Antibody variants against a Pasteurellaceae ANR family transcriptional regulator

Target sequence: MKQKLKDQVKFDRFKHFSEEAASLERKGDYKNASNAWSDASRNATNEINKKWCNNRADFCDRVAKKPF

Starting Fv, with heavy (HC) and light (LC) chains each numbered sequentially: VH: QVQLQQSGPRLVRPSQTLSLTCAISGDSISAEGQTWSWIRQSPSRGLEWLGKTRYFTSWSNYYAVSVKSRITVNPDTSRNQFTLQLNSVTPEDTALYYCARPGSDTLATDVLGYWGQGTLVTVSS VL: QSALTQPASVSGSPGQSITISCTGTSSDVGGLVFVSWYQQHPDKAPKVLLYDVSKRPSGVSSRFSGSKSGNTASLTISGLQAEDQADYHCSSYPGTFKTVFGGGTKLTVL

Predicted complex (target, then binder):
Amino acid sequence: MKQKLKDQVKFDRFKHFSEEAASLERKGDYKNASNAWSDASRNATNEINKKWCNNRADFCDRVAKKPF
Amino acid sequence: QVQLQQSGPRLVRPSQTLSLTCAISGDSISAEGQTWSWIRQSPSRGLEWLGKTRYFTSWSNYYAVSVKSRITVNPDTSRNQFTLQLNSVTPEDTALYYCARPGSDTLATDVLGYWGQGTLVTVSS
Amino acid sequence: QSALTQPASVSGSPGQSITISCTGTSSDVGGLVFVSWYQQHPDKAPKVLLYDVSKRPSGVSSRFSGSKSGNTASLTISGLQAEDQADYHCSSYPGTFKTVFGGGTKLTVL
């Protein structure tokens, strides 16, 4: 359940890192995006988000090593 | 239990390269996602983050804009240490230099919980 | 890159509360940017007081509290004690890979 007052009084590391990672990925900076997705994964509070971040980190890492 | 032990010369002449070493015990430099930073402190500028190295599937280096043309941070996995090299130093590089690592009780790579003992480096002729 | 602005010095008497400010741009302090505070006694390395704006690591007194509003983070020390006399540094992490520090604040306990 989302917390309606959370954005006013709490900070969300997962949101911070995932937004940074997505921005880097959109710019084509796949090495840095992979690192940022790994930071997002470390701060994910549920398994769905953690798995998704790990998959994005792996994807970005593969593209950074073999661009196509 | 994690300890960072610094070594290196305390006097460096202008135009030379400042080189410092940070030896790690109680942890591995190649621990996935871990970061290893250099920070300096001077009376005129306070604390100044210089750069870091990080291992996640491969090594990445990140440097402060103010020094990025002159700085290299190198991991040395065989000796479990990392080094700072700062080229072309001037007296403005005189500072107390620290190595640092994130703390164990945060998951944040930006919150520096373990610090070396500090090395005062003077740049003078 | 922009330094975070802190007052150069602050003073207070034992038992009082004091607040140290740390101001930057919206990208350096605002929004979801993490802010941390370090305490540094003479001849010692900095020690983490607060991270994520207001969280305390194990062993840090509840007399230290933090907040952020707009582009300003604040460290409040309540029940000021002689041993609180030290330098205080804010830092922020505006991107995943870069850390910035404030200029530092010398706290004097009179």
């Amino acid at each position: 359940m989302k917390q309606k007052l959370k954005d006013q009084v709490k900070f969300d590391r997962f949101k911070h890192f995932s937004e940074e990672a997505a921005s880097l990925e959109r710019k084509g900076d796949y090495k840095n995006a992979s690192n940022a997705w790994s930071d997002a994964s470390r701060n994910a509070t549920n398994e769905i988000n953690k798995k998704w971040c790990n998959n994005r980190a792996d994807f970005c890492d593969r593209v950074a090593k073999k661009p196509f | 239990q994690v300890q960072l032990q610094q070594s290196g010369p305390r006097l460096v002449r202008p135009s030379q390269t400042l080189s410092l070493t940070c030896a790690i015990s109680g942890d591995s430099i190649s621990a996935e996602g871990q970061t290893w930073s250099w920070i300096r402190q001077s009376p005129s500028r306070g604390l100044e983050w210089l750069g870091k190295t990080r291992y996640f599937t491969s090594w990445s280096n990140y440097y402060a804009v103010s020094v990025k043309s002159r700085i290299t941070v190198n991991p040395d996995t065989s000796r479990n240490q990392f080094t700072l090299q700062l080229n072309s130093v001037t007296p403005e590089d005189t500072a107390l230099y620290y190595c640092a690592r994130p703390g164990s009780d945060t998951l944040a790579t930006d919150v520096l919980g373990y610090w070396g003992q500090g090395t005062l480096v003077t740049v003078s002729s | 890159q922009s330094a975070l602005t802190q007052p150069a010095s602050v003073s207070g008497s034992p038992g009082q509360s004091i607040t140290i400010s740390c101001t930057g741009t919206s990208s350096d302090v605002g929004g979801l940017v993490f802010v941390s505070w370090y305490q540094q006694h003479p001849d010692k390395a900095p020690k983490v007081l607060l991270y994520d704006v207001s969280k305390r690591p194990s062993g840090v007194s509840s007399r230290f509290s933090g907040s952020k509003s707009g582009n300003t983070a604040s460290l409040t020390i309540s029940g000021l004690q002689a041993e609180d006399q030290a330098d205080y540094h804010c830092s922020s992490y505006p991107g995943t890979f870069k850390t910035v520090f404030g200029g530092g604040t010398k706290l004097t306990v009179l």

All structures and binding outcomes here are predicted, not measured.

1. LC T96, in CDR-L3, grazes target E20. Is the antibody a worse binder after LC T96→V? No, it is predicted to bind far better and becomes the running best. The pose shifts, and valine nestles against target E20, L24 and N32 while its backbone hydrogen-bonds to N35. A methyl in place of a hydroxyl probably suits this partly nonpolar patch.

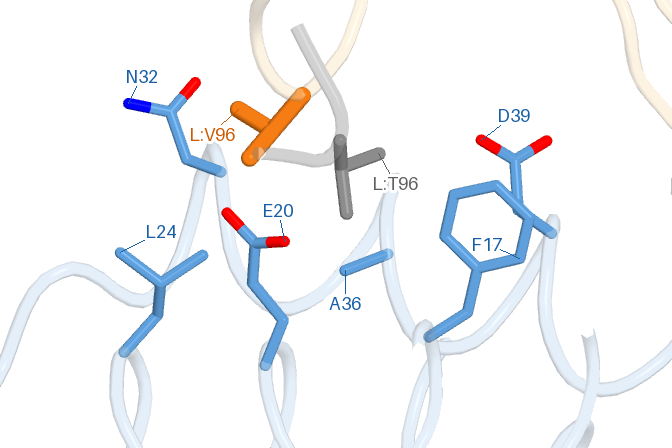
LC T96→V near target E20, L24 and N32, with the old side chain gray, the new one orange and target residues blue. The close-ups each come from a single predicted structure, whose polar contacts are dashed; the discussion ignores those that don't recur across predictions.

2. HC S60, in CDR-H2, hydrogen-bonds to target D61. True or false: the HC S60→I variant binds less tightly than the running best? True, predicted binding weakens. Isoleucine rests against target K31, D61 and K65, which apparently does not repay the loss of serine's hydrogen bond.

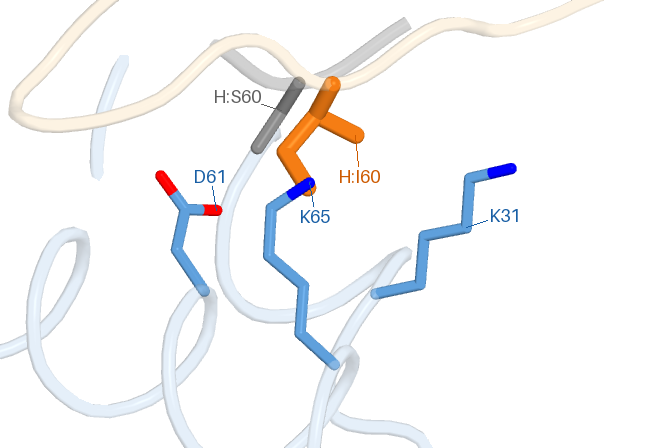
HC S60→I beside target K31, D61 and K65.

3. HC F56, in CDR-H2, lies against target S38, N54 and A57. Would HC F56→Q tighten or loosen the grip? Loosen it greatly, the prediction says. In a shifted pose, glutamine keeps only the S38 contact, and HC R54 trades its salt bridge to target D61 for one to D39. The ring probably helps seat this loop.

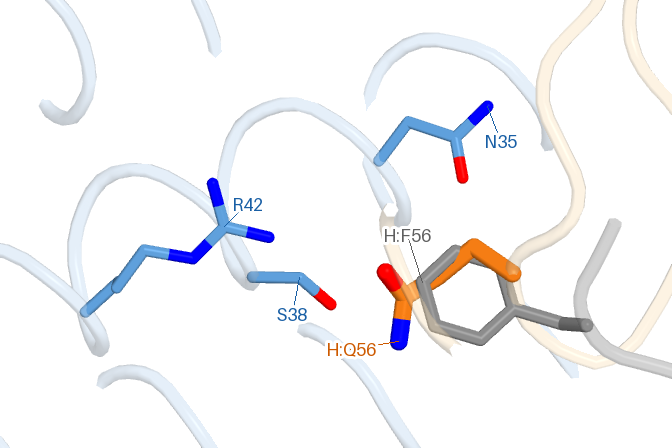
HC F56→Q near target N35, S38 and R42, with the old binder laid onto the new pose.

4. HC F56 covers target S38, N54 and A57, while CDR-H3's HC P102 and D110 skim target R42 and R13, respectively. LC D52, in CDR-L2, salt-bridges to that same R13. What is the likely effect of HC F56→I/HC P102→A/HC D110→S/LC D52→Y? A large predicted loss in binding. No reliable pose emerges, so contacts cannot explain it, though removing the acids near target R13 may contribute.

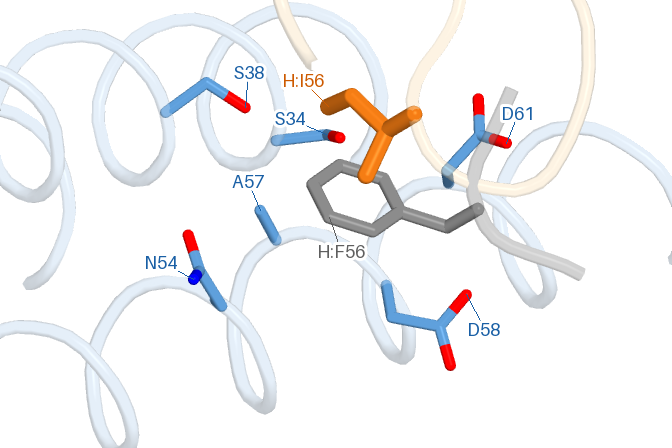
HC F56→I with target S38, N54 and A57.

5. HC S60 bonds to target D61, and HC P102 skims target R42. LC F34 (CDR-L1) covers target F11, R13, H16 and F17, and LC F97 (CDR-L3) meets target N32 and N35. Would HC S60→F/HC P102→E/LC F34→Q/LC F97→T strengthen the grip? No, the modelled grip weakens. LC Q34 retains only target F11, and HC F60 offers packing instead of a hydrogen bond. Either could be responsible.

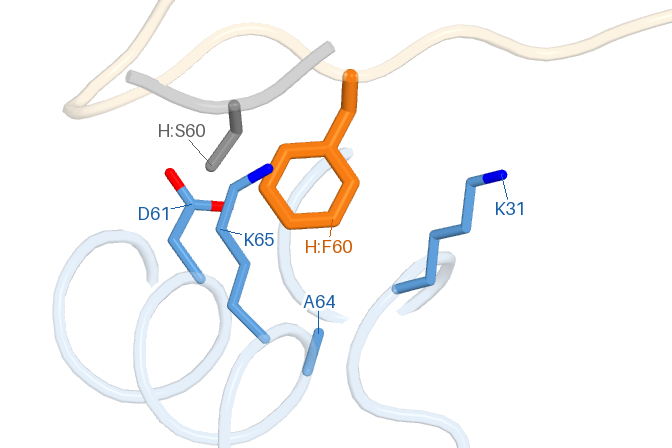
HC S60→F beside target K31, D61, A64 and K65.

6. HC E32 (CDR-H1) brushes target N54, and HC R54 (CDR-H2) engages target S34, S38 and D61. HC F56 covers the target's A57 patch, and LC V96 its E20 patch. Does HC E32→I/HC R54→Q/HC F56→S/LC V96→L bring stronger binding? No, computed binding falls sharply. The pose shifts, HC S56 bonds to target N35, and LC L96 holds target E20 only through its backbone. Lost packing and the missing arginine salt bridge probably add up.

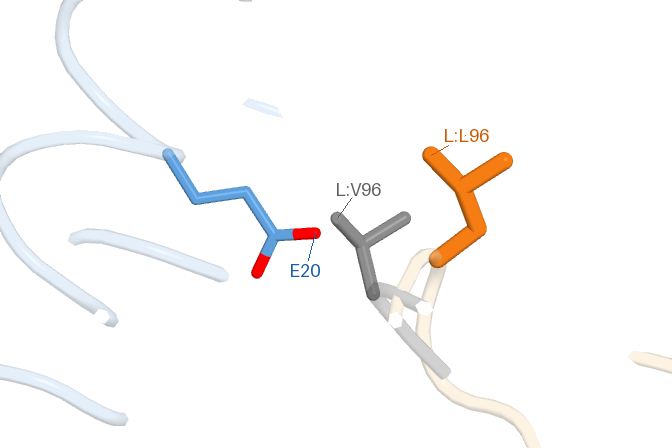
LC V96→L near target E20, with the old binder laid onto the new pose.

7. HC K52 (CDR-H2) grazes target N35, HC R54 and S60 hold target D61, and the backbone of HC L107 (CDR-H3) bonds to target N43. Is binding worse after HC K52→R/HC R54→Y/HC S60→N/HC L107→P? Yes, it is predicted to be far worse. The tyrosine bonds to target N35 and the asparagine to K65, while the arginine and proline find no lasting partner. Releasing target D61 and N43 plausibly hurts.

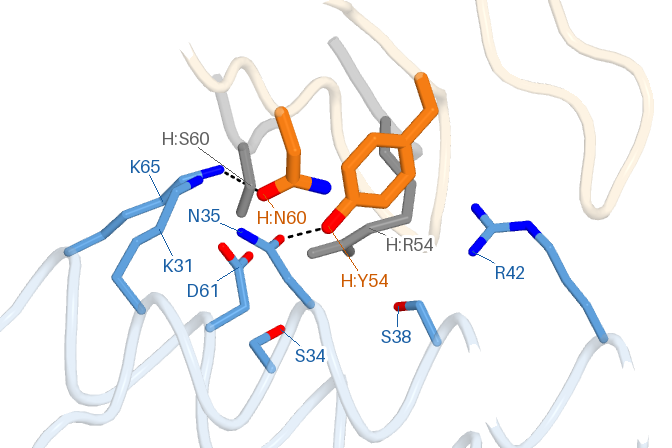
HC R54→Y/HC S60→N among target N35, D61 and K65.

8. HC R54 salt-bridges to target D61, and HC T106 (CDR-H3) just reaches target R42. True or false: the HC R54→N/HC T106→E variant binds less tightly? True, and the predicted loss is large. Asparagine bonds to target N35, and glutamate makes no stable contact. Losing arginine's reach and charge is a likely cause, though that swap is not isolated.

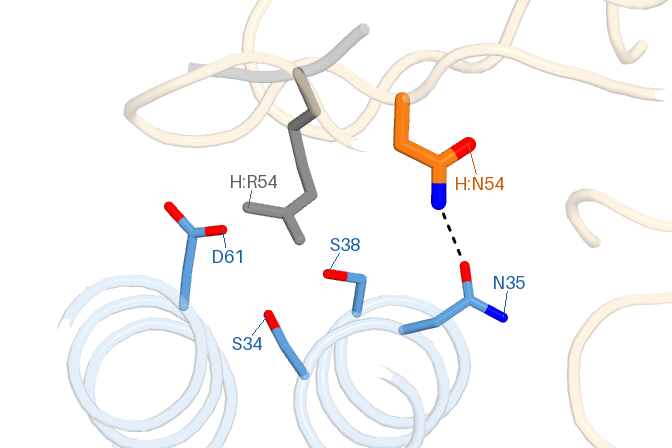
HC R54→N near target S34, N35, S38 and D61.

9. HC F56 covers target S38, N54 and A57, and HC T109 (CDR-H3) brushes target D39 and R42. LC L32 (CDR-L1) has no lasting contact, while LC F97 meets target N32 and N35. Would HC F56→Q/HC T109→N/LC L32→I/LC F97→P tighten or loosen the grip? Tighten it, by prediction, making this the running best. HC N109 hydrogen-bonds to target D39, and HC Q56 to target S38, N54 and D58. Since that glutamine fares badly alone, its companions probably accommodate or outweigh it.

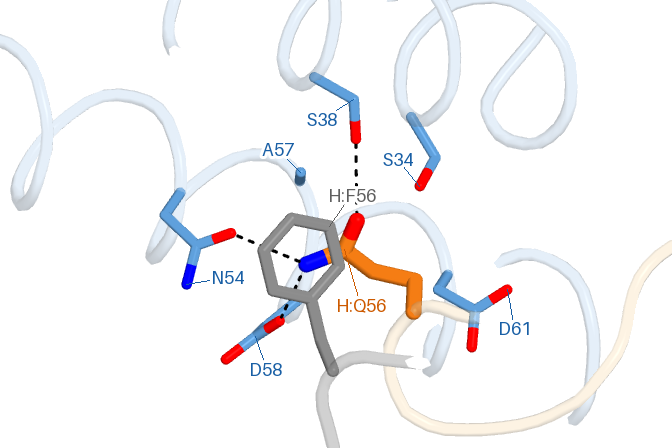
HC F56→Q among target S38, N54 and D58.

10. HC E32 bonds to target N54 near the like-charged D58, and HC P102 skims target R42. What is the likely effect of HC E32→Y/HC P102→N? No real change is predicted, so the running best stays. Tyrosine bonds to target D58 and the N54 backbone, but HC Q56 loses its bonds to target S38 and N54. The gains and losses may cancel.

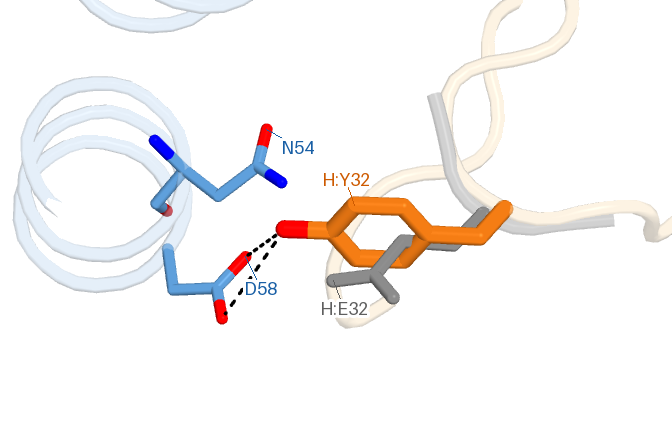
HC E32→Y beside target N54 and D58.

11. HC Q56 bonds to target S38, N54 and D58, and LC V33 (CDR-L1) leans on target F11. Would HC Q56→L/LC V33→I strengthen the grip? Yes, modelled binding improves, and both swaps enter the running best. Leucine settles against target N54 and A57, and HC R54 regains its bridge to target D61. Isoleucine only grazes target F11, so leucine's nonpolar fit seems the likelier, though unproven, cause.

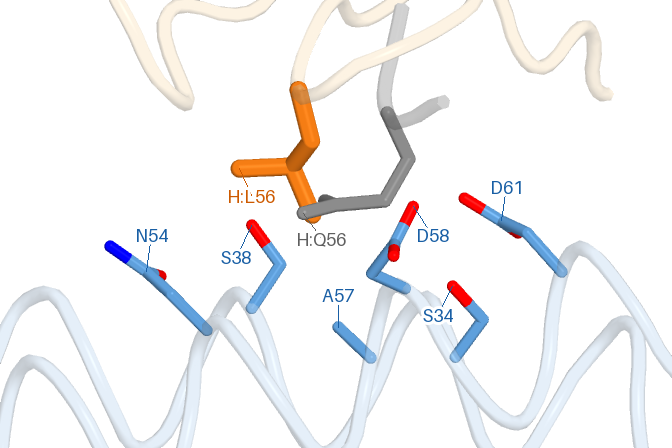
HC Q56→L near target N54, A57 and D61.

12. HC G33 (CDR-H1) brushes target S38, HC A108 (CDR-H3) skims target R13 and R42, and HC N109 bonds to target D39. LC G30 (CDR-L1) has no regular partner. Does HC G33→Q/HC A108→E/HC N109→E/LC G30→H bring stronger binding? No, predicted binding is far weaker. Glutamine gains bonds to target S41 and R42, but HC E109 presses against the acidic target D39. Repulsion probably contributes.

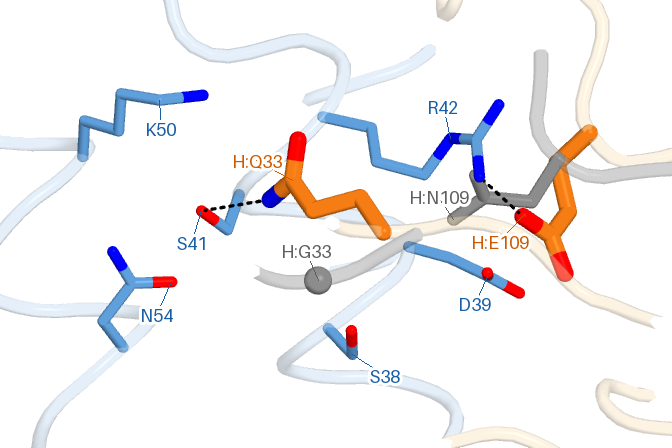
HC N109→E/HC G33→Q near target D39, S41 and R42.

13. LC D52 touches target F11 and salt-bridges to R13. Is the antibody a worse binder after LC D52→M? Yes, it is predicted to bind worse. Methionine still touches both residues but cannot form the bridge, suggesting that charge matters here.

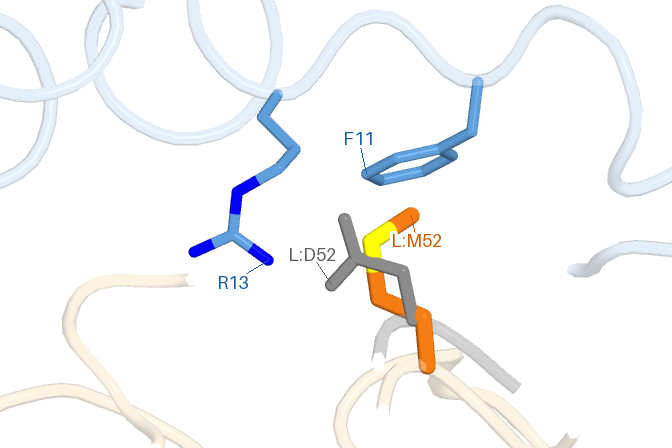
LC D52→M beside target F11 and R13.

14. HC L56 rests on target N54 and A57, HC S58 (CDR-H2) bonds to target K65, and HC L107 to target N43. LC Y93 (CDR-L3) lies against target F17 and bonds to N35 and D39. True or false: HC L56→Q/HC S58→G/HC L107→D/LC Y93→N loosens binding? True, computed binding drops steeply. The new HC residues all make hydrogen bonds, but LC N93 scarcely reaches target F17. The missing tyrosine may explain part of the drop.

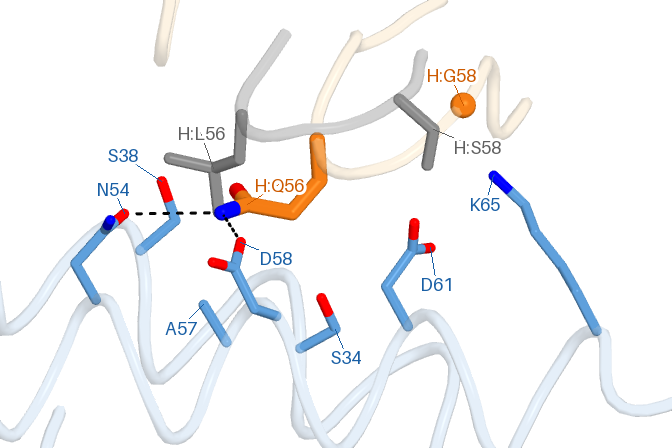
HC L56→Q/HC S58→G among target N54, D58, D61 and K65.

15. HC L56 sits against target N54 and A57, and LC P97 brushes target N32 and N35. Would HC L56→E/LC P97→T tighten or loosen the grip? Loosen it greatly, by prediction. Glutamate leaves that patch to pair with target R42, while threonine grazes N32. The nearby target acids D58 and D61 probably disfavor another negative charge.

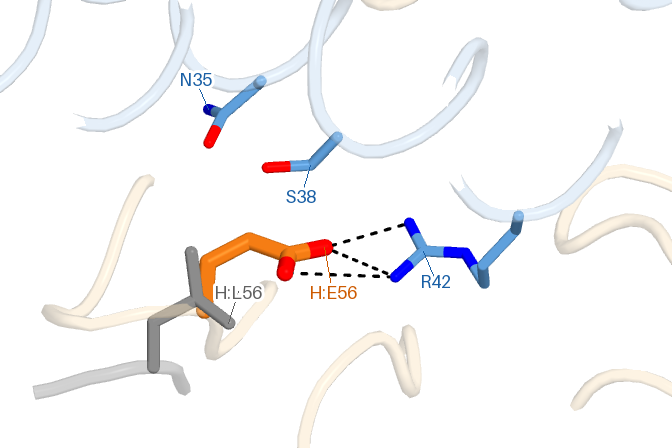
HC L56→E near target N35, S38 and R42, with the old binder laid onto the new pose.

16. HC L56 contacts target N54 and A57, and LC V96 now fits against target E20, N32, N35 and A36. What is the likely effect of HC L56→R/LC V96→N? A large loss in modelled binding. Arginine gains a salt bridge to target D58, and asparagine bonds to N32 and N35 but gives up E20 and A36. The new polar contacts apparently cannot replace the nonpolar fit.

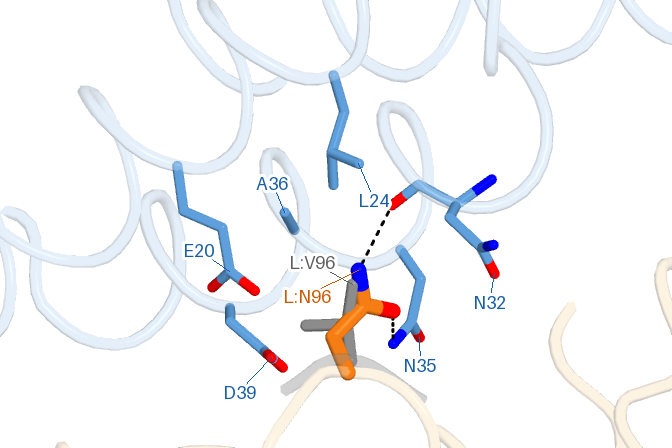
LC V96→N among target E20, N32, N35 and A36.

17. LC V29, in CDR-L1, makes no consistent target contact. Would LC V29→I strengthen the grip? No, predicted binding stays roughly level, and the swap is not kept. Isoleucine also finds no partner, which probably explains the tie.

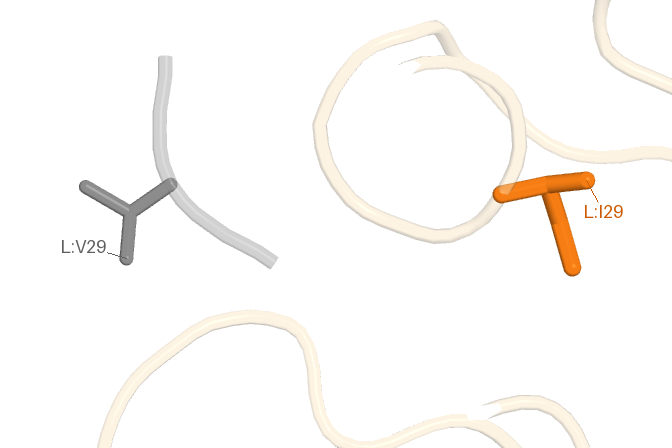
LC V29→I, with the old binder laid onto the new pose and no target residue close enough to draw.

The best design overall is variant 11, predicted to bind far better than the start. It carries HC F56→L/HC T109→N/LC L32→I/LC V33→I/LC T96→V/LC F97→P.

Final sequence: VH: QVQLQQSGPRLVRPSQTLSLTCAISGDSISAEGQTWSWIRQSPSRGLEWLGKTRYLTSWSNYYAVSVKSRITVNPDTSRNQFTLQLNSVTPEDTALYYCARPGSDTLANDVLGYWGQGTLVTVSS VL: QSALTQPASVSGSPGQSITISCTGTSSDVGGIIFVSWYQQHPDKAPKVLLYDVSKRPSGVSSRFSGSKSGNTASLTISGLQAEDQADYHCSSYPGVPKTVFGGGTKLTVL

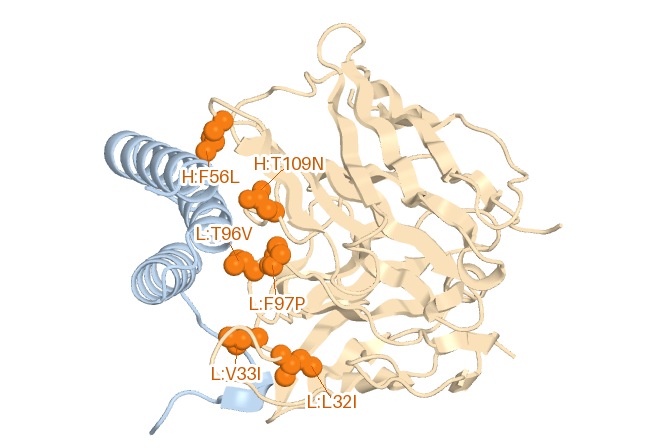
The final complex, with the target pale blue, the binder pale orange and side chains that differ from the start as orange spheres.

The predictions favor nonpolar packing at two sites: valine at LC 96 against target E20, N32 and A36, and, less certainly, leucine at HC 56 against target N54 and A57. They also favor matched charges, with LC D52 and HC D110 facing target R13 and HC R54 facing target D61. Small polar side chains suit HC 60 and HC 109, where serine and asparagine bond to target D61 and D39. The aromatic LC F34 and Y93 cover the surface around target F17, though their value is inferred only from combined swaps.

The predictions argue against acids at HC 56 or HC 109, bulky nonpolar residues at HC 60, and removing the charge at LC 52 or HC 54. Extra hydrogen bonds do not reliably improve predicted binding when they displace existing contacts.